A minibinder against the ribonuclease P protein component

The starting design is a 64-residue, three-helix minibinder that lays its first helix across the strands and neighboring helices of its target, the protein component of ribonuclease P from an unclassified Elusimicrobiota bacterium. All structures and outcomes here are computed predictions, and none has been measured.

Starting design: NEQEFLYLIALNTAVDFDDELSPENRRIAEEAIDKAHEYFEPDGTVTLEEFEEAVDIIEAILAQ

Target: MKKFAFSRTARLRLKKDFEAVFAEARKTITSDLVMWHSGGDAEKKIGLMVSKKTGGAVQRNRLKRLLREAFRLSKDELKGSARLIIYPKAGCAIKNLAQARTALDTIWHKARLKK

The predicted pose of the binder on its target:
């Protein structure tokens, strides 16, 4: 009973925290990526999902890892705080870390998020 | 709607980063994520009720 009540409270907090951050998110699209971004958090963070239409499980997990690593290496180039959601498009051409970093640089520049 | 889609991506990210999930709970959460994602497909057959049930499963797993 306490565990169930605690679980519901935690679920409500997660959704409320999300809604506060992304209520006025801005959307940017490039050839490889769709991105939503919002400010208001001190830590720069990235949310990711890769559609099953992008490829098999191995390919999708590799794309997630490439984008996470590219983000880790490049996030200090972003202005201020930023919460990001990245969704690769079905025709995404990213195959290696350099391409992932270039794709992030391109969409961040388009969104005017670069220092 | 777009807010629901973004929330699903946040849930997926939380599952991906949760190193304490049991293998079974991870599998269940990932299946629920796939089901919820199909709700947003143009040719998908997932109903709103099925989407909401899938989200409830994911949230329950993340909350323990």
């Amino acid at each position: 009973m306490k565990k169930f009540a605690f679980s519901r409270t935690a679920r409500l907090r997660l959704k409320k925290d999300f809604e506060a951050v992304f209520a006025e998110a801005r959307k940017t699209i490039t050839s490889d990526l769709v991105m939503w971004h919002s400010g208001g958090d001190a830590e720069k963070k990235i949310g990711l999902m890769v559609s099953k239409k992008t490829g098999g499980a191995v390919q999708r997990n590799r794309l997630k890892r490439l984008l996470r690593e590219a983000f880790r290496l490049s996030k200090d180039e972003l202005k201020g705080s930023a919460r990001l959601i990245i969704y690769p498009k079905a025709g995404c051409a990213i195959k290696n870390l350099a391409q992932a970093r270039t794709a992030l640089d391109t969409i961040w520049h388009k969104a005017r998020l670069k220092k | 709607n777009e807010q629901e889609f973004l929330y699903l991506i946040a849930l997926n990210t939380a599952v991906d980063f949760d190193d304490e999930l049991s293998p079974e709970n991870r599998r269940i959460a990932e299946e629920a994520i796939d089901k919820a994602h199909e709700y947003f497909e143009p040719d998908g057959t997932v109903t709103l009720e099925e989407f909401e049930e899938a989200v409830d499963i994911i949230e329950a797993i993340l909350a323990q």

Along helix 1, binder Phe5, Leu6 and Ile9 cover a hydrophobic surface that includes target Phe18, Trp36, Met49, Ile85 and Tyr87. Around it, binder Glu2, Asp16, Asp34 and Glu41 pair with positively charged target side chains. Helix 2 lies beside the target loop from Met49 to Lys53, while helix 3 reaches target Ser7 and Arg11. Every mutation is in the binder, and each mutant is built on the best design so far, called the incumbent.

The first mutant combines Leu8Met in helix 1 with Leu62Phe in helix 3. Leu8 rests on target Met49, and Leu62 has no lasting partner. Against the incumbent, the prediction is worse. Met8 keeps the same contact and Phe62 reaches target Arg11, but the binder shifts, and its Leu6 and Tyr7 come away from target Phe18. The new contact at the edge may come at the expense of central packing.

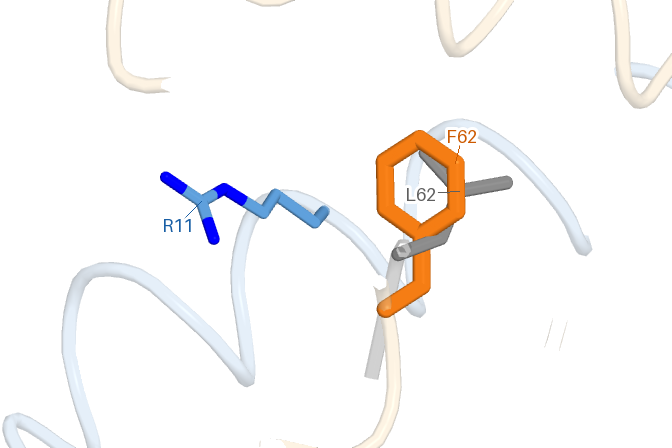
Leu62Phe near target Arg11, with the old binder laid onto the new pose; old side chains are gray, new ones orange and target residues blue. Here and below, any dashes link polar atoms that lie close in one sampled model; only those that persist from model to model count as bonds in the text.

Asp16Ser changes a helix 1 residue that forms salt bridges with target Lys64 and Arg68, while Asp56Glu changes a helix 3 residue that grazes target Arg11. Following these mutations, the binder is expected to bind less tightly. It cannot be placed on the target with confidence. Serine has no charge, so losing the salt bridges is a plausible cause.

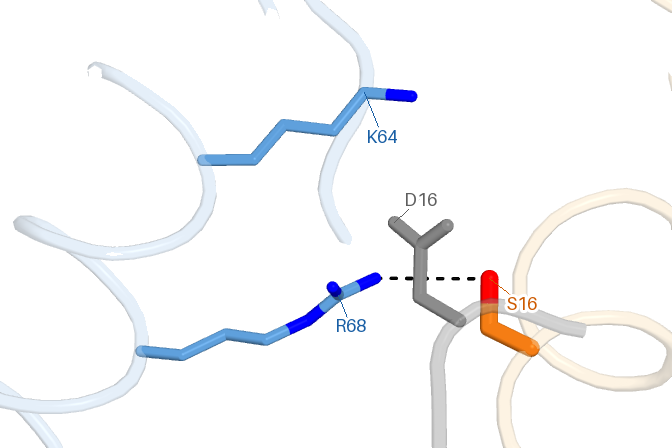
Asp16Ser with target Lys64 and Arg68.

Phe5Val comes paired with Ala63Ile. Phe5 lies against target Trp36, Met49 and Tyr87, and Ala63, at the end of helix 3, touches target Ser7. In the model, the pair hurts binding badly and leaves no reliable pose. Valine probably cannot cover the surface that the aromatic ring does, although the added bulk of Ile63 could also contribute.

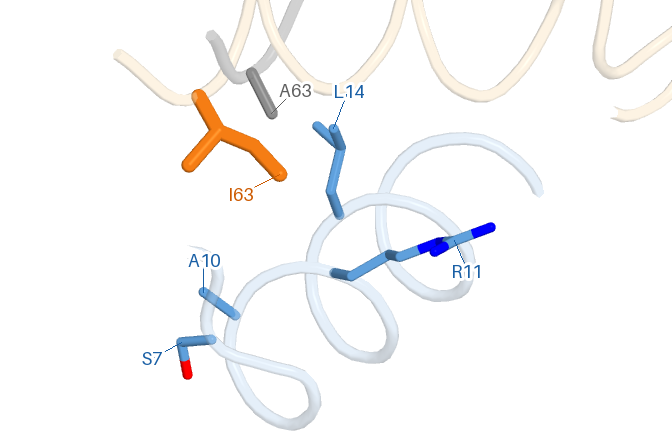
Ala63Ile with target Ser7, Ala10, Arg11 and Leu14.

Glu2Arg and Asp34Glu both alter charged contacts. Glu2 forms a salt bridge with target Lys27 and a hydrogen bond to target Trp36, while Asp34 in helix 2 pairs with target Lys52. With these mutations, predicted binding comes out weaker than the incumbent's. The pose is uncertain, but placing a positive charge beside target Lys27 seems more disruptive than lengthening an acid.

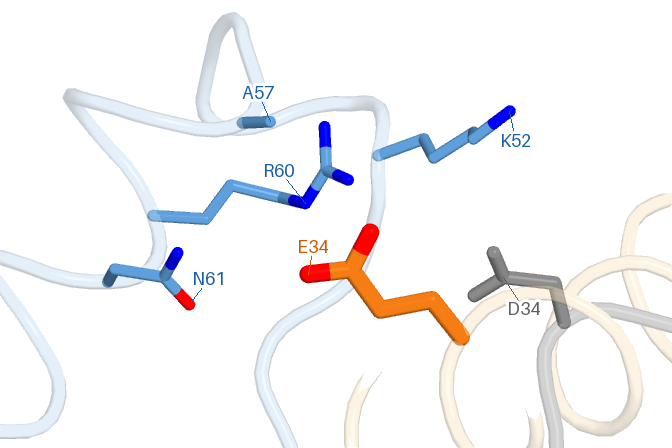
Asp34Glu with target Lys52, Arg60 and Asn61.

Gln3Leu and Leu6Ile lie a turn apart in helix 1. Gln3 hydrogen-bonds to the backbone of target Phe22, and Leu6 contacts target Phe18, Trp36 and Ile85. Applied to the incumbent, the pair is predicted to favor binding, and both are carried forward. Leu3 now lies against target Phe18 and Phe22, Ile6 adds target Phe22 to the earlier contacts, and binder Ile9 gains target Tyr87. Burying this aromatic patch is probably worth more than a hydrogen bond that competes with water.

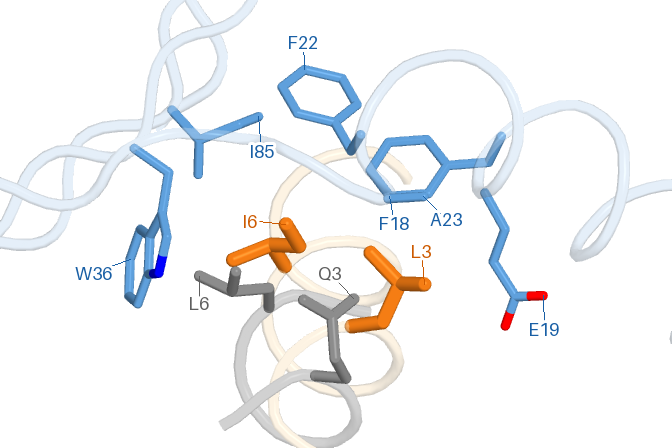
Gln3Leu and Leu6Ile with target Phe18, Phe22, Trp36 and Ile85.

Leu8Phe and Ile33His introduce rings near target Met49, which Leu8 touches directly and Ile33 only brushes from helix 2. This mutant is modelled as far worse than the incumbent. Both rings contact that methionine, but the binder moves, so that its Asp16 loses the salt bridge to target Arg68 while its Glu59 gains one to target Arg11. Crowding around the methionine may push the binder out of position.

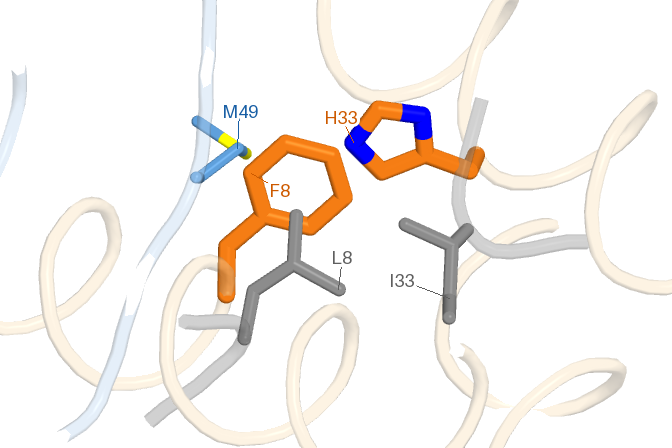
Leu8Phe and Ile33His with target Met49.

Asn12Ser shortens a helix 1 residue that touches target Met49 and hydrogen-bonds to the backbone of target Leu48. Its companion, Gly44Ser, changes a loop residue with no stable target contact. Following these mutations, the binder is predicted to bind more tightly, and it becomes the incumbent. Ser12 keeps the methionine contact without the hydrogen bond, and Ser44 finds no partner. The contacts do not explain the gain.

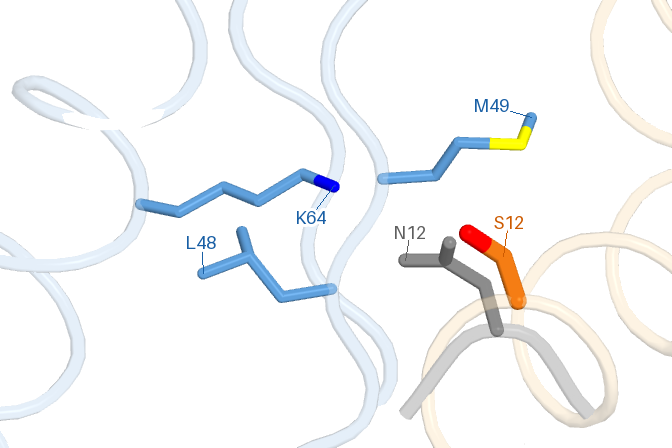
Asn12Ser with target Leu48, Met49 and Lys64.

Leu3His and Phe5Leu alter the start of helix 1. In the incumbent, Leu3 touches target Phe18, Glu19 and Phe22, and Phe5 spans target Trp36, Met49 and Tyr87. When binding is computed, the pair hurts it. His3 makes no lasting contact, and Leu5 retains only the tryptophan. A more polar residue at one position and a smaller one at the other probably leave hydrophobic surface uncovered.

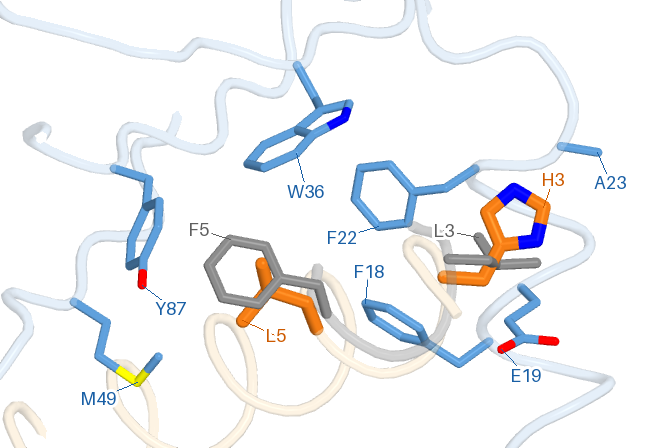
Leu3His and Phe5Leu with target Phe18, Phe22, Trp36, Met49 and Tyr87.

Glu2Tyr replaces the acid that engages target Lys27 and Trp36, and Ile6Val trims the side chain lying among target Phe18, Phe22, Trp36 and Ile85. With both, modelled binding comes out far weaker. Tyr2 has no steady partner, and in a shifted pose Val6 meets target Phe18, Glu19 and Phe22 but no longer the strands. Binder Phe5 also loses target Trp36. Removing a polar anchor and some core bulk together may let helix 1 slide.

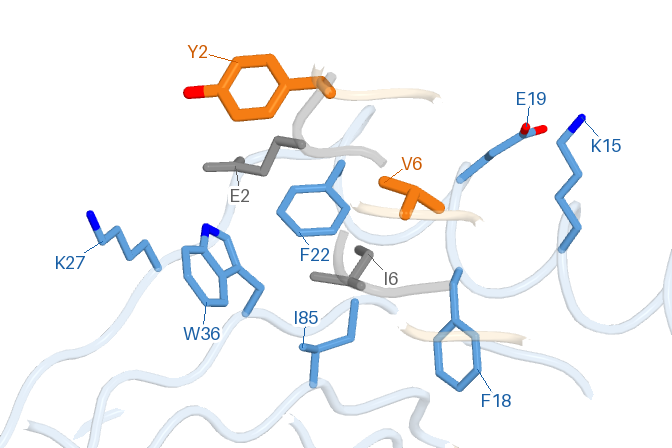
Glu2Tyr and Ile6Val with target Phe18, Phe22, Lys27, Trp36 and Ile85.

Leu8Ile reshapes a side chain resting on target Met49, and Asp16His replaces the acid paired with target Lys64 and Arg68. Applied to the incumbent, they strongly disfavor predicted binding. Ile8 still reaches the methionine, whereas His16 holds on to nothing. As with the earlier serine, the result suggests that binder position 16 needs a negative charge, though neither mutation is tested alone.

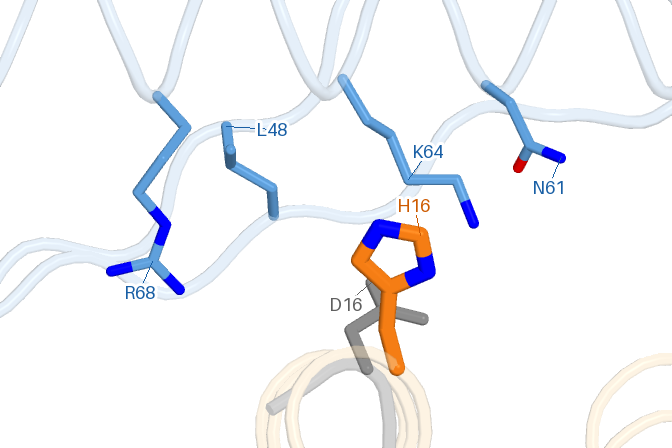
Asp16His with target Leu48, Asn61, Lys64 and Arg68.

Glu2Val and Phe5Ser change two neighbors of target Trp36. Glu2 also pairs with target Lys27, and Phe5 also covers target Met49 and Tyr87. Relative to the incumbent, the computed result is far worse. No dependable pose emerges. Valine cannot supply the polar bonds and serine offers little hydrophobic surface, so this end of helix 1 probably loses its hold.

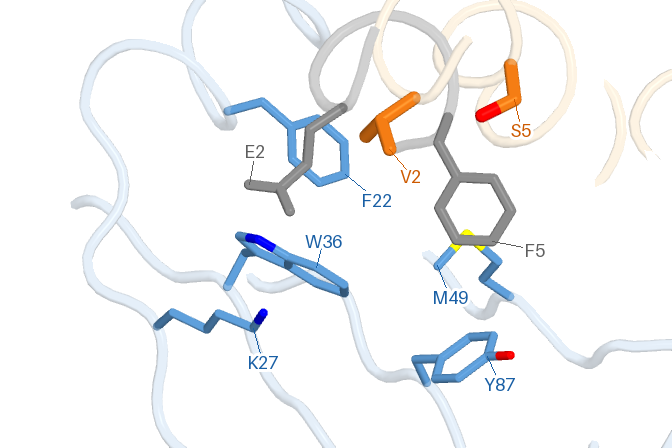
Glu2Val and Phe5Ser with target Lys27, Trp36, Met49 and Tyr87.

Ile9Leu changes the middle of helix 1, where Ile9 sits against target Leu48, Met49, Ile85 and Tyr87. Gln64Asn shortens the terminal residue, which skims target Lys3. Following these mutations, the binder is expected to bind much less tightly. Leu9 trades target Leu48 for target Trp36, Asn64 has no stable contact, and the pose shifts, separating binder Leu3 from target Phe22 and binder Ile6 from target Ile85. Leucine and isoleucine are the same size, so branching appears to matter at position 9.

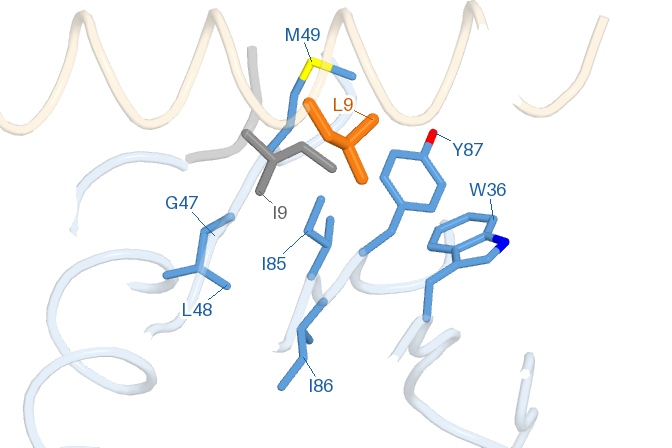
Ile9Leu with target Trp36, Leu48, Met49, Ile85 and Tyr87.

Phe17Tyr adds a hydroxyl to the ring that leans on target Arg68 at the end of helix 1. Glu41Asp shortens the loop acid paired with target Lys53. In the model, the pair helps binding, and both mutations are kept. Tyr17 stays against the arginine, hydrogen-bonds to it and reaches target Lys45. Asp41 preserves the salt bridge, and binder Ile9 gains target Trp36. The hydroxyl is a plausible source of the gain, since it adds a polar bond without sacrificing ring packing, but its effect is not isolated.

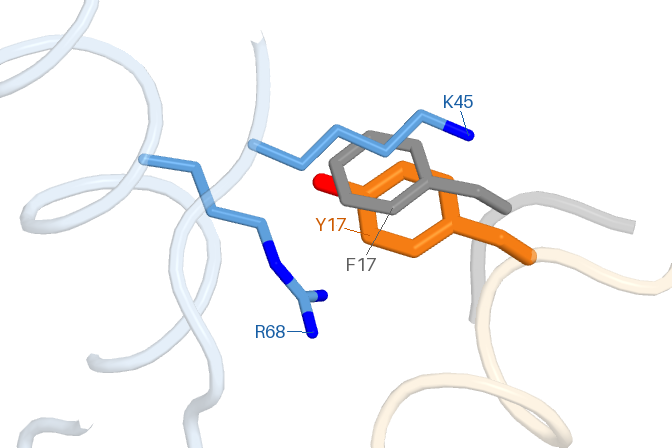
Phe17Tyr with target Lys45 and Arg68.

Asp18Tyr and Leu62Phe place aromatic rings at the periphery. Asp18, in the loop after helix 1, has no regular partner, while Leu62 now touches target Phe6. With these mutations, predicted binding comes out far weaker. The binder's placement is too uncertain to show why. Both mutants containing Phe62 fare poorly, which hints that the ring is unwelcome there.

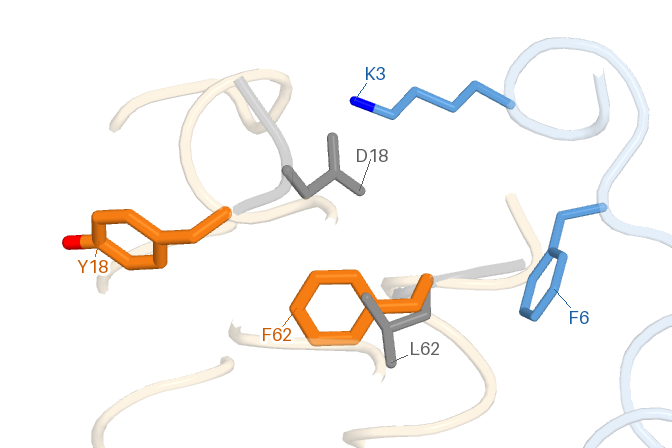
Asp18Tyr and Leu62Phe, laid onto the earlier design's pose, with target Lys3 and Phe6.

Ile6Leu restores the original residue where Ile6 meets target Phe18, Phe22, Trp36 and Ile85. Glu59Arg reverses the charge of a helix 3 residue touching target Arg11. Applied to the incumbent, the pair is roughly neutral for predicted binding and is not carried forward. Leu6 keeps the same partners, and Arg59 only grazes target Phe6. Binder Glu4 gains a salt bridge to target Lys15, while binder Asp34 loses its bridge to target Lys52 and binder Ile9 leaves target Trp36. Position 6 seems to accept either isomer, though opposing effects may cancel.

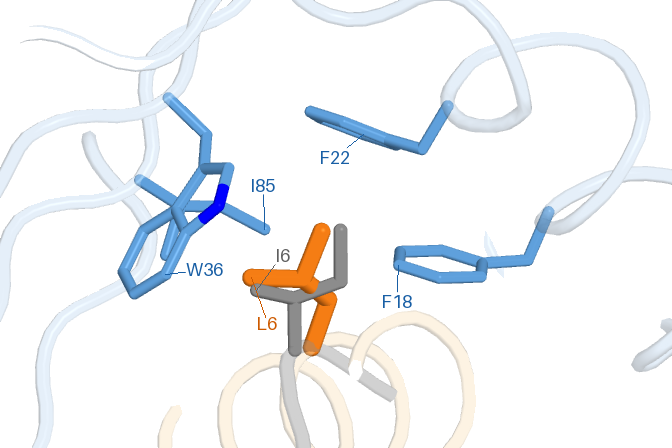
Ile6Leu with target Phe18, Phe22, Trp36 and Ile85.

Ser12Ile enlarges a small residue beside target Met49, and Asp41Glu restores the longer acid opposite target Lys53. Compared with the incumbent, the prediction is far worse. Both new residues keep those partners, but binder Leu8 loses target Met49 and binder His37 no longer lies against target Tyr87. Since earlier incumbents carry Glu41, crowding by the branched Ile12 is the likelier cause.

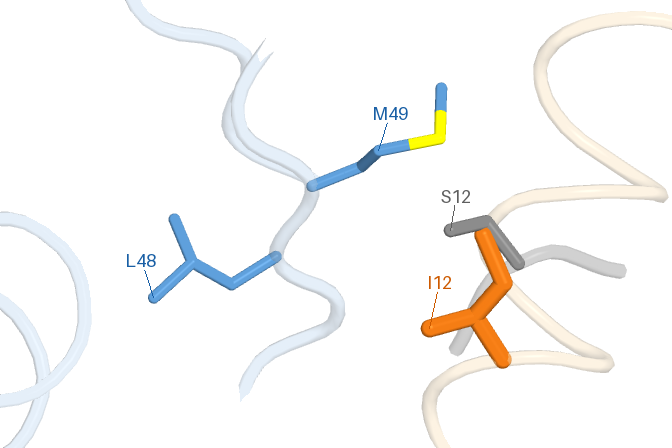
Ser12Ile with target Leu48 and Met49.

Tyr17Arg replaces the ring that engages target Lys45 and Arg68. His37Arg replaces a helix 2 residue that touches target Met49 and Ser51 and hydrogen-bonds to target Tyr87. Following these mutations, the binder is predicted to bind far less tightly, and it has no trustworthy pose. The arginines probably give up ring packing while bringing positive charge to an already basic surface.

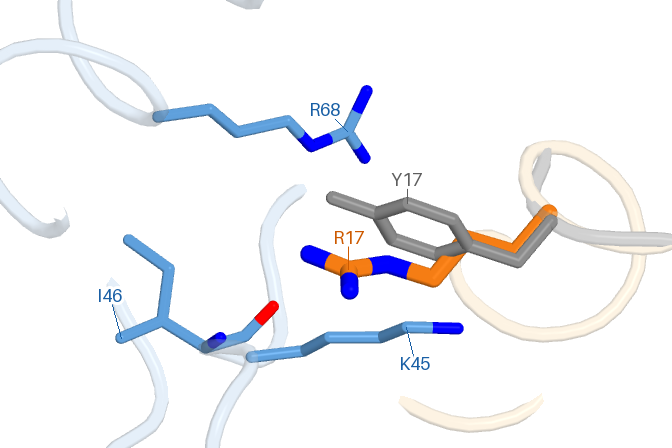
Tyr17Arg, laid onto the earlier design's pose, with target Lys45, Ile46 and Arg68.

The best design overall carries Gln3Leu, Leu6Ile, Asn12Ser, Phe17Tyr, Glu41Asp and Gly44Ser. It is predicted to be far better than the starting design, and its interface is modelled with confidence.

Final design: NELEFIYLIALSTAVDYDDELSPENRRIAEEAIDKAHEYFDPDSTVTLEEFEEAVDIIEAILAQ

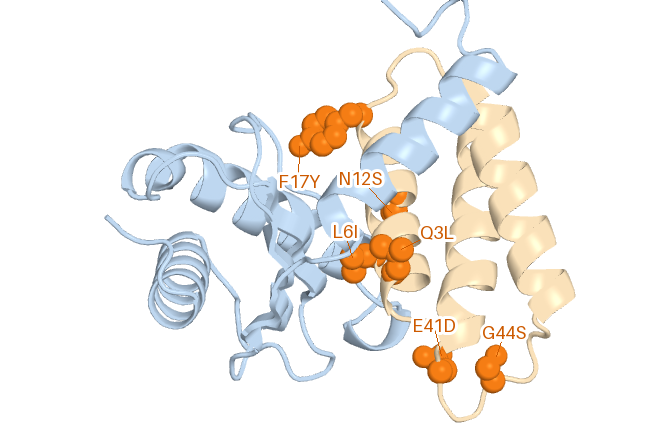
The final complex, with the target pale blue, the binder pale orange and side chains that differ from the start as orange spheres.

Against this target, the predictions favor a helix with a closely fitted hydrophobic face. On the binder, that means leucine at position 3 against target Phe22, phenylalanine at 5 across target Trp36, Met49 and Tyr87, isoleucine or leucine at 6, and isoleucine at 9. Leucine at 8 and a small serine at 12 suit the space around target Met49. Binder Thr13, which is never varied, hydrogen-bonds to the backbone of target Leu48, and binder His37 bonds to target Tyr87.

Around that core, the predictions favor acids facing the target's basic residues: binder position 2 for target Lys27, 16 for target Lys64 and Arg68, 34 for target Lys52, and 41 for target Lys53. Tyrosine at 17 offers target Arg68 both a ring and a hydrogen bond. The predictions disfavor removing the acids at 2 or 16, shrinking 5 or 6, changing the branching at 9, adding bulk at 8, 12 or 62, and placing arginines at 17 and 37. Because the mutations all come in pairs, each single-position preference remains an inference.